Changing a nanobody against cilia- and flagella-associated protein 70

Target sequence: MILHMICILLGNCYLKYKQHKEAEKILYAISLVSPSTMTWCYLGIALYEQRKYLEAEMALSEALRLDSSCPIVWAYLALINLQHEREWEYEQCFQQAIDFNLSNCLRNRIIHIRDVRIILDSWHEEMP

Starting nanobody: QVQLQESGGGLVQAGGSLRLSCTTSGLNFDAYTMSWFRQAPGEEREFVGAINWFNGSTDYADSVKGRFTISRDNAKNTFYLQMNSLKTEDTAVYYCAAVLAYRKPTVGNMDYWGQGTQVTVSS

Here is the predicted structure of the unmutated complex.
Amino acid sequence: MILHMICILLGNCYLKYKQHKEAEKILYAISLVSPSTMTWCYLGIALYEQRKYLEAEMALSEALRLDSSCPIVWAYLALINLQHEREWEYEQCFQQAIDFNLSNCLRNRIIHIRDVRIILDSWHEEMP
Amino acid sequence: QVQLQESGGGLVQAGGSLRLSCTTSGLNFDAYTMSWFRQAPGEEREFVGAINWFNGSTDYADSVKGRFTISRDNAKNTFYLQMNSLKTEDTAVYYCAAVLAYRKPTVGNMDYWGQGTQVTVSS
């Protein structure tokens, strides 16, 4: 129990300081023995930031099965679906995150990422 | 140990009505889109309709629009397919199925399937 708490806190610290590979290692070990919504969620974030989108989606899906009301889980599922150009799934996930009161910070980040992709897509279409 | 169990199938005359039920256990409804599919003899399994948990909206195949209605009763862990104005073409094994809420309800995406219940529409 105490080791589990320490490992979750260390995993979150690794995420905060952008050490995503280290976060993945410790969060994966914890998820094997004592999984929780936040363990799966943090693991999914670490994997997403490493561009391991398939694995990230699997971890976030496990978090979703445990607790469907976590806005951070929905937000990162939205980001993954945006990355894979799954527009319908993106809209569903983003709306759920908003409905569960996603923080303005993360909401604005997602909007910005979407806006940049729209701009880049229009440049590629206009560059023969 | 998610379990989906269909009931309410049977023989009905064309123009008649039938209500199918899908009772679930081990499933958090808040996390899933619930769907009905059907498979006629010698055909591929096809989408009939779905109910999206997070907005309550329903979607139906064109062949059943206006005749079939899907509803949920979360308190009873059950969802329903009300089939009206039945045609012989509606004869099939009907399956309930579940997919994680953000995914499209297609045959290839479904996480869980029921065993199926036979609906036979006689002329």

The target sequence comes from isoform X3 of this protein in Anabrus simplex, and may be a single domain. The site is mostly helical, with hydrophobic target residues such as L64, W74, L77 and W88 among polar ones such as E57, S61, R65, E89 and Q96. The nanobody starts with Y32 of CDR1, F54 of CDR2, and L100, Y102, R103 and K104 of CDR3 against it. Numbering is sequential along each chain and follows no antibody scheme.

All structures and binding outcomes here are computed, and none has been tested by experiment. Each trial changes the incumbent, the best design so far, and is judged against it.

Trial 1. True or false: relative to the starting design, L100P is predicted to favor binding. Result: False; it is predicted to disfavor binding. The CDR3 leucine rests against target S61 and L64, whereas the proline variant cannot be placed reliably. Proline has less reach and restricts the backbone, and either could unsettle the loop.

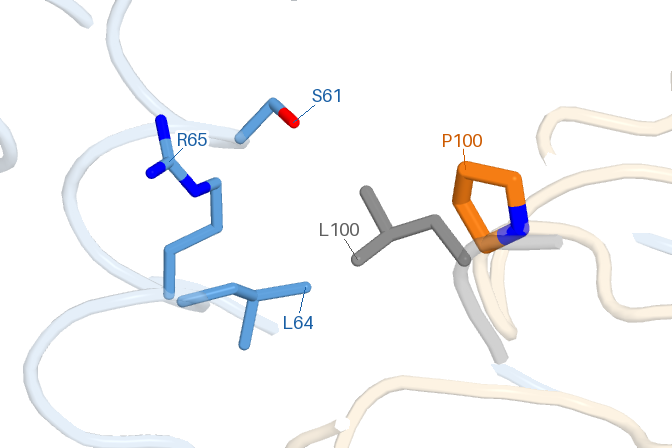
L100P beside target S61, L64 and R65, with the old side chain gray, the new one orange and the target's residues blue. These views use one predicted model apiece and draw its polar contacts as dashes; the description keeps to bonds found in a majority of the models.

Trial 2. Does A101R give better predicted affinity than the incumbent has? Result: No, poorer. A101, in CDR3, only grazes target W74, and with arginine no dependable binding position emerges. The long side chain may be hard to accommodate in this version of the binder.

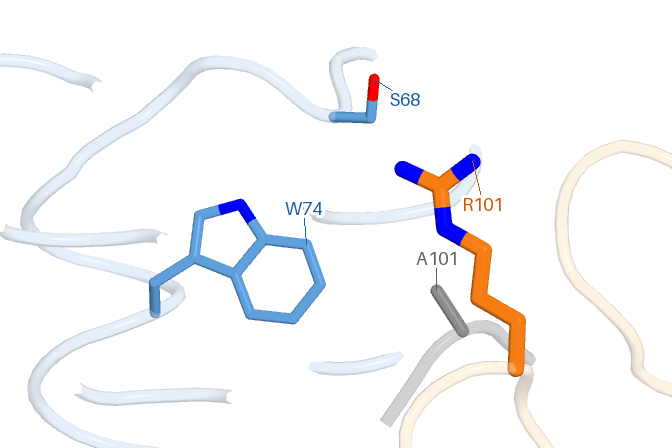
A101R with target S68 and W74.

Trial 3. Is a variant with both A101R and K104R expected to bind at least as well as the incumbent? Result: No, it falls short. Binder K104 lies against target W88 and E89, and arginine preserves its charge, but the placement is again uncertain. K104R does not rescue A101R here.

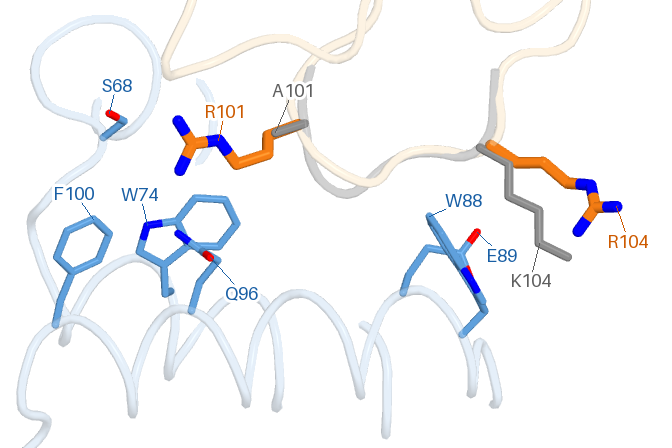
A101R and K104R laid onto the earlier design's pose, with target W74, W88, E89 and Q96.

Trial 4. Do F29L and F54N render the binder less effective in the model? Result: No, far more effective, and both are carried forward. Position 29 in CDR1 makes no steady target contact before or after. F54 lies against target Q92 and Q96, while N54 merely brushes Q96, and binder A31 now meets target L64. Removing a bulky ring may let the binder settle better, but the contacts explain little and neither change can take sole credit.

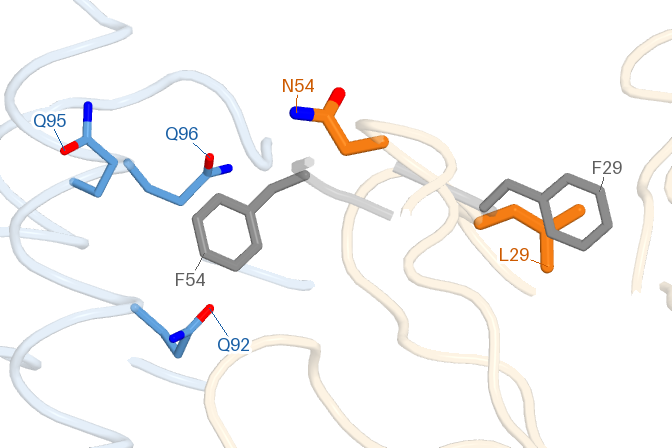
F54N and F29L, with target Q92, Q95 and Q96.

Trial 5. True or false: R103M with K104T is predicted to favor binding. Result: False; the pair is predicted to disfavor it. Position 103 touches the target only lightly with either residue. T104 gains a hydrogen bond to target E89 but gives up the lysine's contact with W88. The binder shifts, and its N28 and Y32 lose their hydrogen bonds to target R65. Removing two positive charges near target glutamates may contribute.

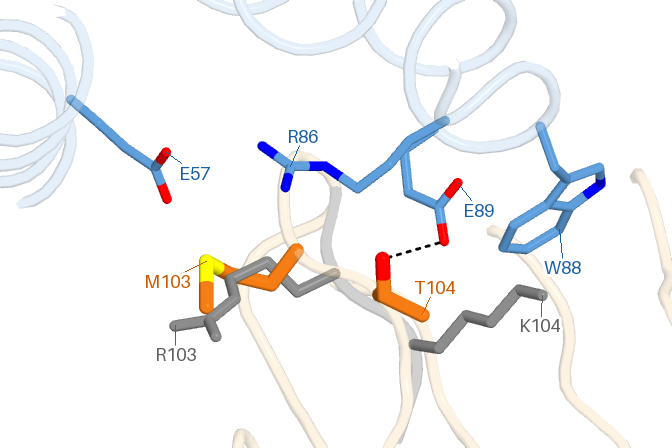
K104T and R103M, with target E57, W88 and E89.

Trial 6. Do A31G and Y102L improve predicted affinity? Result: No, it is poorer. G31 loses the alanine's contact with target L64. Y102 hydrogen-bonds to target E57 and nestles among L64, W74, L77, N81, E89 and C93, whereas leucine, shorter and without a hydroxyl, meets W74 and Q92. The binder moves, gaining hydrogen bonds to target Q96 and E89 but losing its links to R65, including the salt bridge from binder D111.

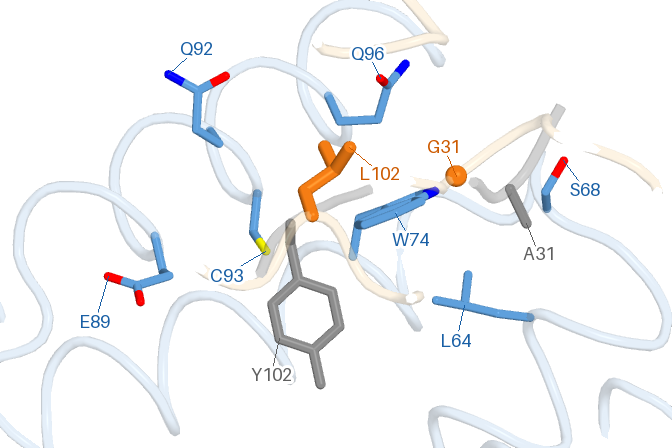
Y102L and A31G, with target L64, W74, Q92 and C93.

Trial 7. Is the variant with L100G and Y102F predicted to be at least as good as the incumbent? Result: No, it falls far short, and has no trustworthy pose. Glycine removes the side chain that covers target S61, L64 and R65, and phenylalanine removes the hydroxyl available to target E57. Either loss could be responsible.

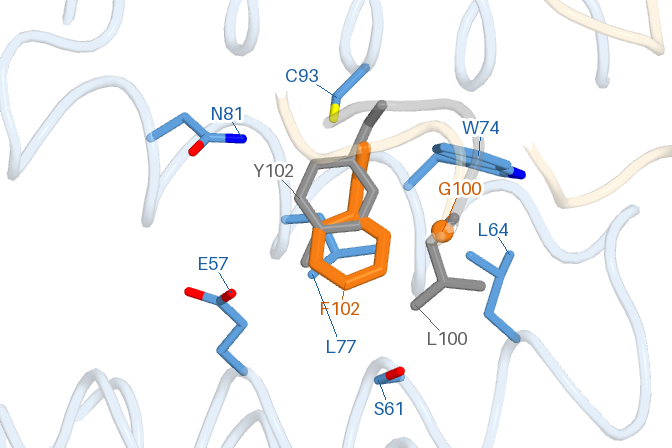
Y102F and L100G, with target E57, S61, L64, W74 and L77.

Trial 8. Is Y32P expected to make the binder less effective? Result: Yes, far less. The CDR1 tyrosine hydrogen-bonds to target R65, and the proline variant finds no clear seat. Proline cannot supply that side-chain bond and may also distort the loop.

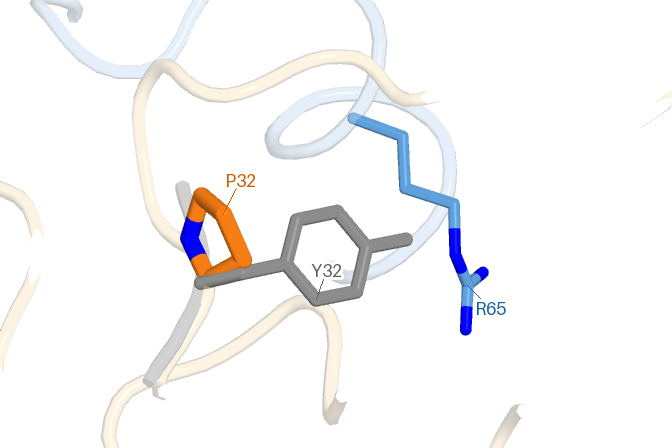
Y32P laid onto the earlier design's pose, with target R65.

Trial 9. True or false: N54R, K104R and G108E together are predicted to favor binding. Result: True, and all three join the incumbent. Where N54 hardly reaches target Q96, R54 hydrogen-bonds to it, forms a salt bridge with D99 and leans on F100. Binder R104 keeps the contact with target W88, and position 108 in CDR3 has no steady contact either way. R54 is the plausible source of the gain, though it is not tested alone.

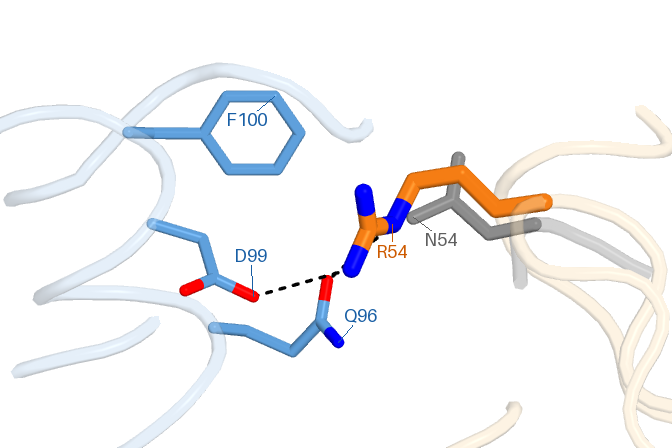
N54R with target Q96, D99 and F100.

Trial 10. Does Y102Q give better predicted affinity? Result: No, far poorer. Glutamine hydrogen-bonds to target E57 and S61 and still touches L77, and binder R104 gains a salt bridge with target E89. However, the tyrosine's contacts with target L64, W74, E89 and C93 disappear. Polar bonds apparently cannot replace a ring filling this largely hydrophobic pocket.

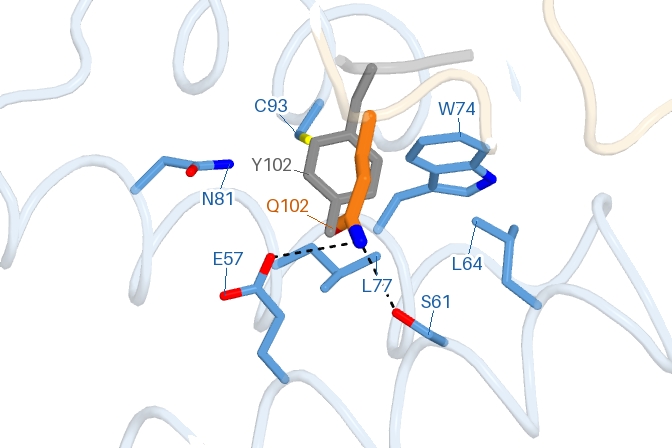
Y102Q with target E57, S61, L64, W74, L77 and C93.

Trial 11. Made on the present incumbent, is A101R predicted to bind at least as well as it does? Result: Yes, and it surpasses it, so R101 stays. Alanine has no steady contact, while arginine lies against target W74 and Q96 and hydrogen-bonds to Q96. Binder D30 gains a hydrogen bond to target S68, although A31 loses its packing on L64 and R54 its bonds to Q96 and D99.

The same change is unfavorable in trials 2 and 3, so its value depends on the rest of the binder. Perhaps the original F54, also against target Q96, leaves it no room, but positions 29 and 108 differ too.

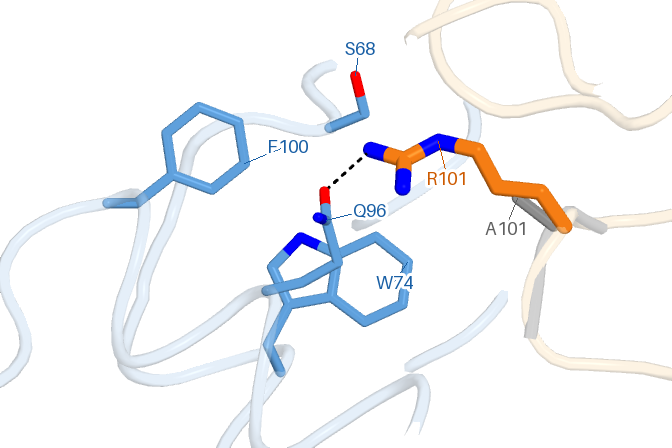
A101R with target S68, W74, Q96 and F100.

Trial 12. Does R54N make the binder less effective in the model? Result: No, about equally effective, and the incumbent keeps R54. Contact with target F100 gives way to a slight touch on Q96, and binder D30 loses its bond to target S68. With binder R101 now engaging Q96, arginine at 54 seems dispensable.

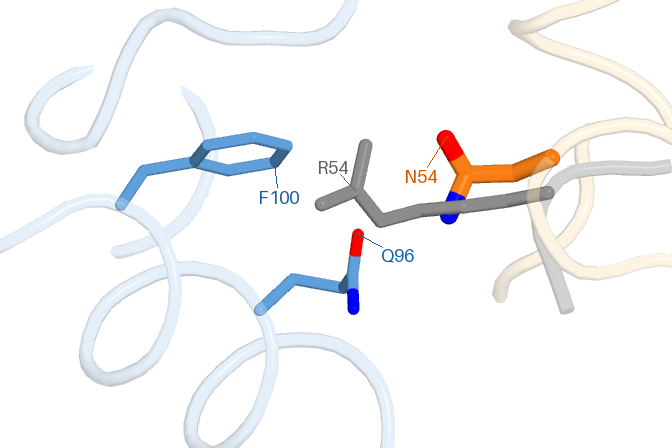
R54N with target Q96 and F100.

Trial 13. True or false: D30E with A31N is predicted to favor binding. Result: False; the pair is predicted to disfavor it strongly. In CDR1, D30 hydrogen-bonds to target S68, and A31 skims L64 and S68. Both replacements are larger, and the variant cannot be positioned with confidence, which suggests limited room here.

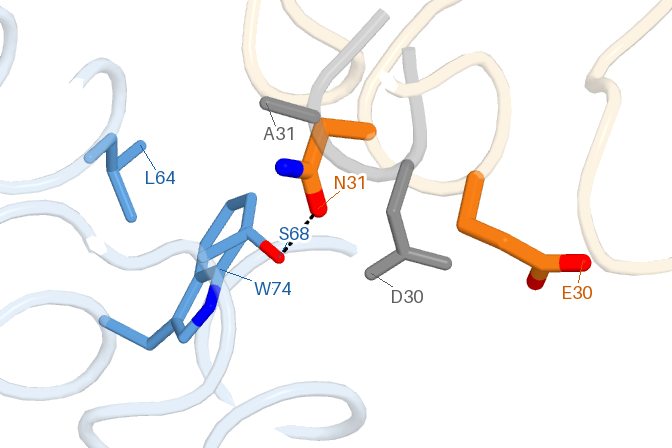
A31N and D30E, with target L64, S68 and W74.

Trial 14. Do R54K, R101L and R103K raise predicted affinity? Result: No, they lower it. K54 retains contact with target F100. L101 still lies against target W74 and Q96 but cannot make the hydrogen bond. K103 loses the arginine's salt bridge with target E57 and hydrogen bond to S61, and the bond from binder D30 to target S68 also goes. These polar losses probably outweigh any relief from moving a positive charge away from target R65.

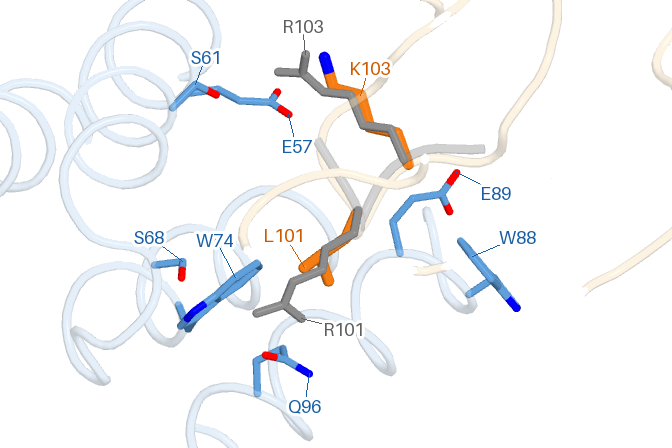
R101L and R103K, with target E57, S61, W74 and Q96.

Trial 15. Is a variant carrying R101K, Y102L and R104Y expected to match or beat the incumbent? Result: No, it falls far short. The binder shifts, taking K101 from target W74 and Q96 over to E57, S61, L64 and L77, where Y102 had been. L102 meets target W74, Q92, C93 and Q96, while Y104 stays on W88 and makes a backbone bond to E89. As in trial 6, new contacts come at the cost of the hold that binder Y32 and D111 have on target R65.

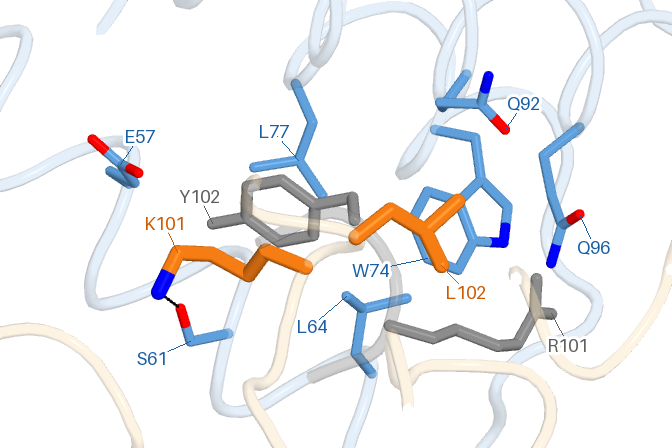
Y102L and R101K, with target E57, S61, L64, W74 and Q96.

Trial 16. Are N28H and A31Y predicted to render the binder less effective? Result: Yes, far less. N28 lightly touches the target from L64 to S68, while H28 has no steady contact. Y31 reaches target M58 and hydrogen-bonds to E62, but in a displaced pose that loses the bonds from binder D30 to target S68 and from Y32 to R65. The rings may be too bulky for the original fit.

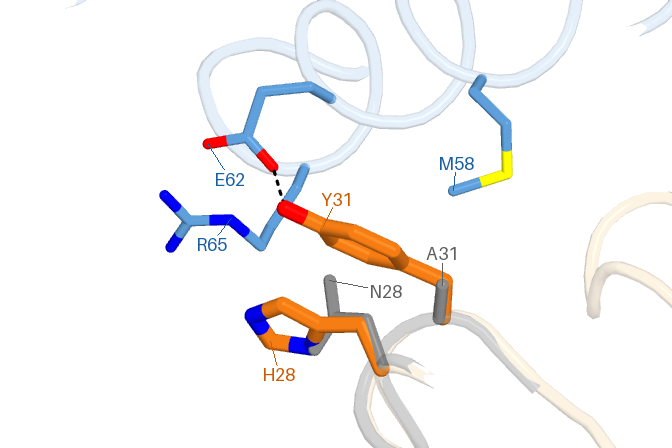
A31Y and N28H, with the old binder laid onto the new pose and target M58, E62 and R65 drawn.

Trial 17. True or false: N28Y alone is predicted to favor binding. Result: False; it is predicted to disfavor binding strongly, and leaves no reliable pose. The asparagine only skims target L64 to S68, yet a ring in its place may crowd that stretch, in keeping with trial 16. Light contact need not mean spare room.

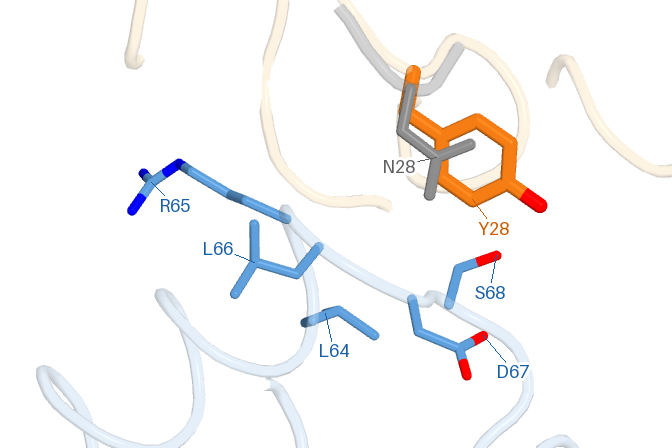
N28Y with target L64, R65, L66, D67 and S68.

Trial 18. Does Y102K give better predicted affinity than the incumbent has? Result: No, far poorer. Lysine still touches target L64 and W74, but loses L77, C93 and the hydrogen bonds to E57 and S61. The binder shifts, and its Y32 releases target R65. A flexible, charged chain seems a poor substitute for the ring, even with target E57 nearby.

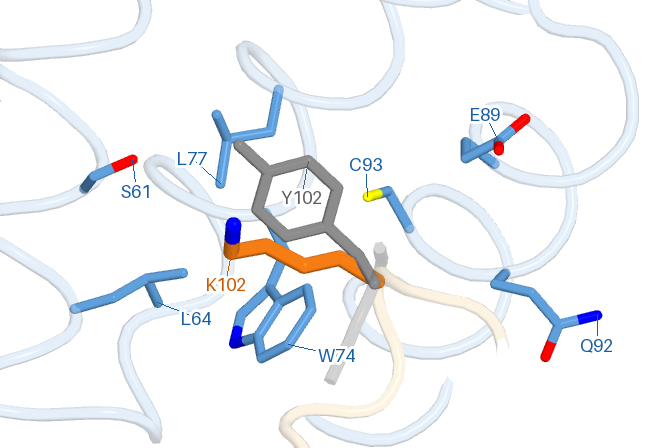
Y102K with target S61, L64, W74, L77 and C93.

The best design is that of trial 11, which carries F29L, F54R, A101R, K104R and G108E. It has a confidently modelled interface and is predicted to bind far better than the start.

Final nanobody: QVQLQESGGGLVQAGGSLRLSCTTSGLNLDAYTMSWFRQAPGEEREFVGAINWRNGSTDYADSVKGRFTISRDNAKNTFYLQMNSLKTEDTAVYYCAAVLRYRRPTVENMDYWGQGTQVTVSS

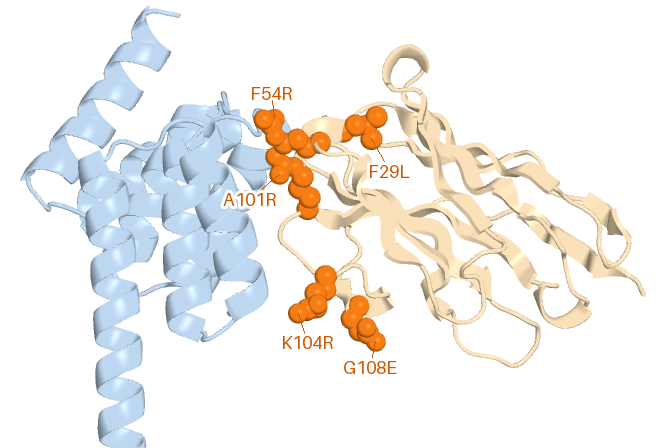
The whole final complex, with the target pale blue, the binder pale orange and side chains that differ from the start as orange spheres.

The predictions favor a binder built around CDR3, with tyrosine at 102 filling the pocket of target L64, W74, L77 and C93 while hydrogen-bonding to E57 and S61. Beside it they favor leucine at 100 against target S61, L64 and R65, and, given the other retained changes, arginine at 101 against W74 and Q96. Less directly, they support arginine at 103 for target E57 and arginine or lysine at 104 against W88. Binder Y32 and D111 hold target R65, and every variant that shifts the pose loses the Y32 bond and fares worse.

Position 54 accepts arginine or asparagine about equally in the final design, and the separate roles of L29 and E108 remain unknown. The predictions argue against proline at 32 or 100, a ring at 28, enlarging 30 and 31 together, and trading the tyrosine at 102 for a non-aromatic side chain, even one that keeps its hydrogen bonds.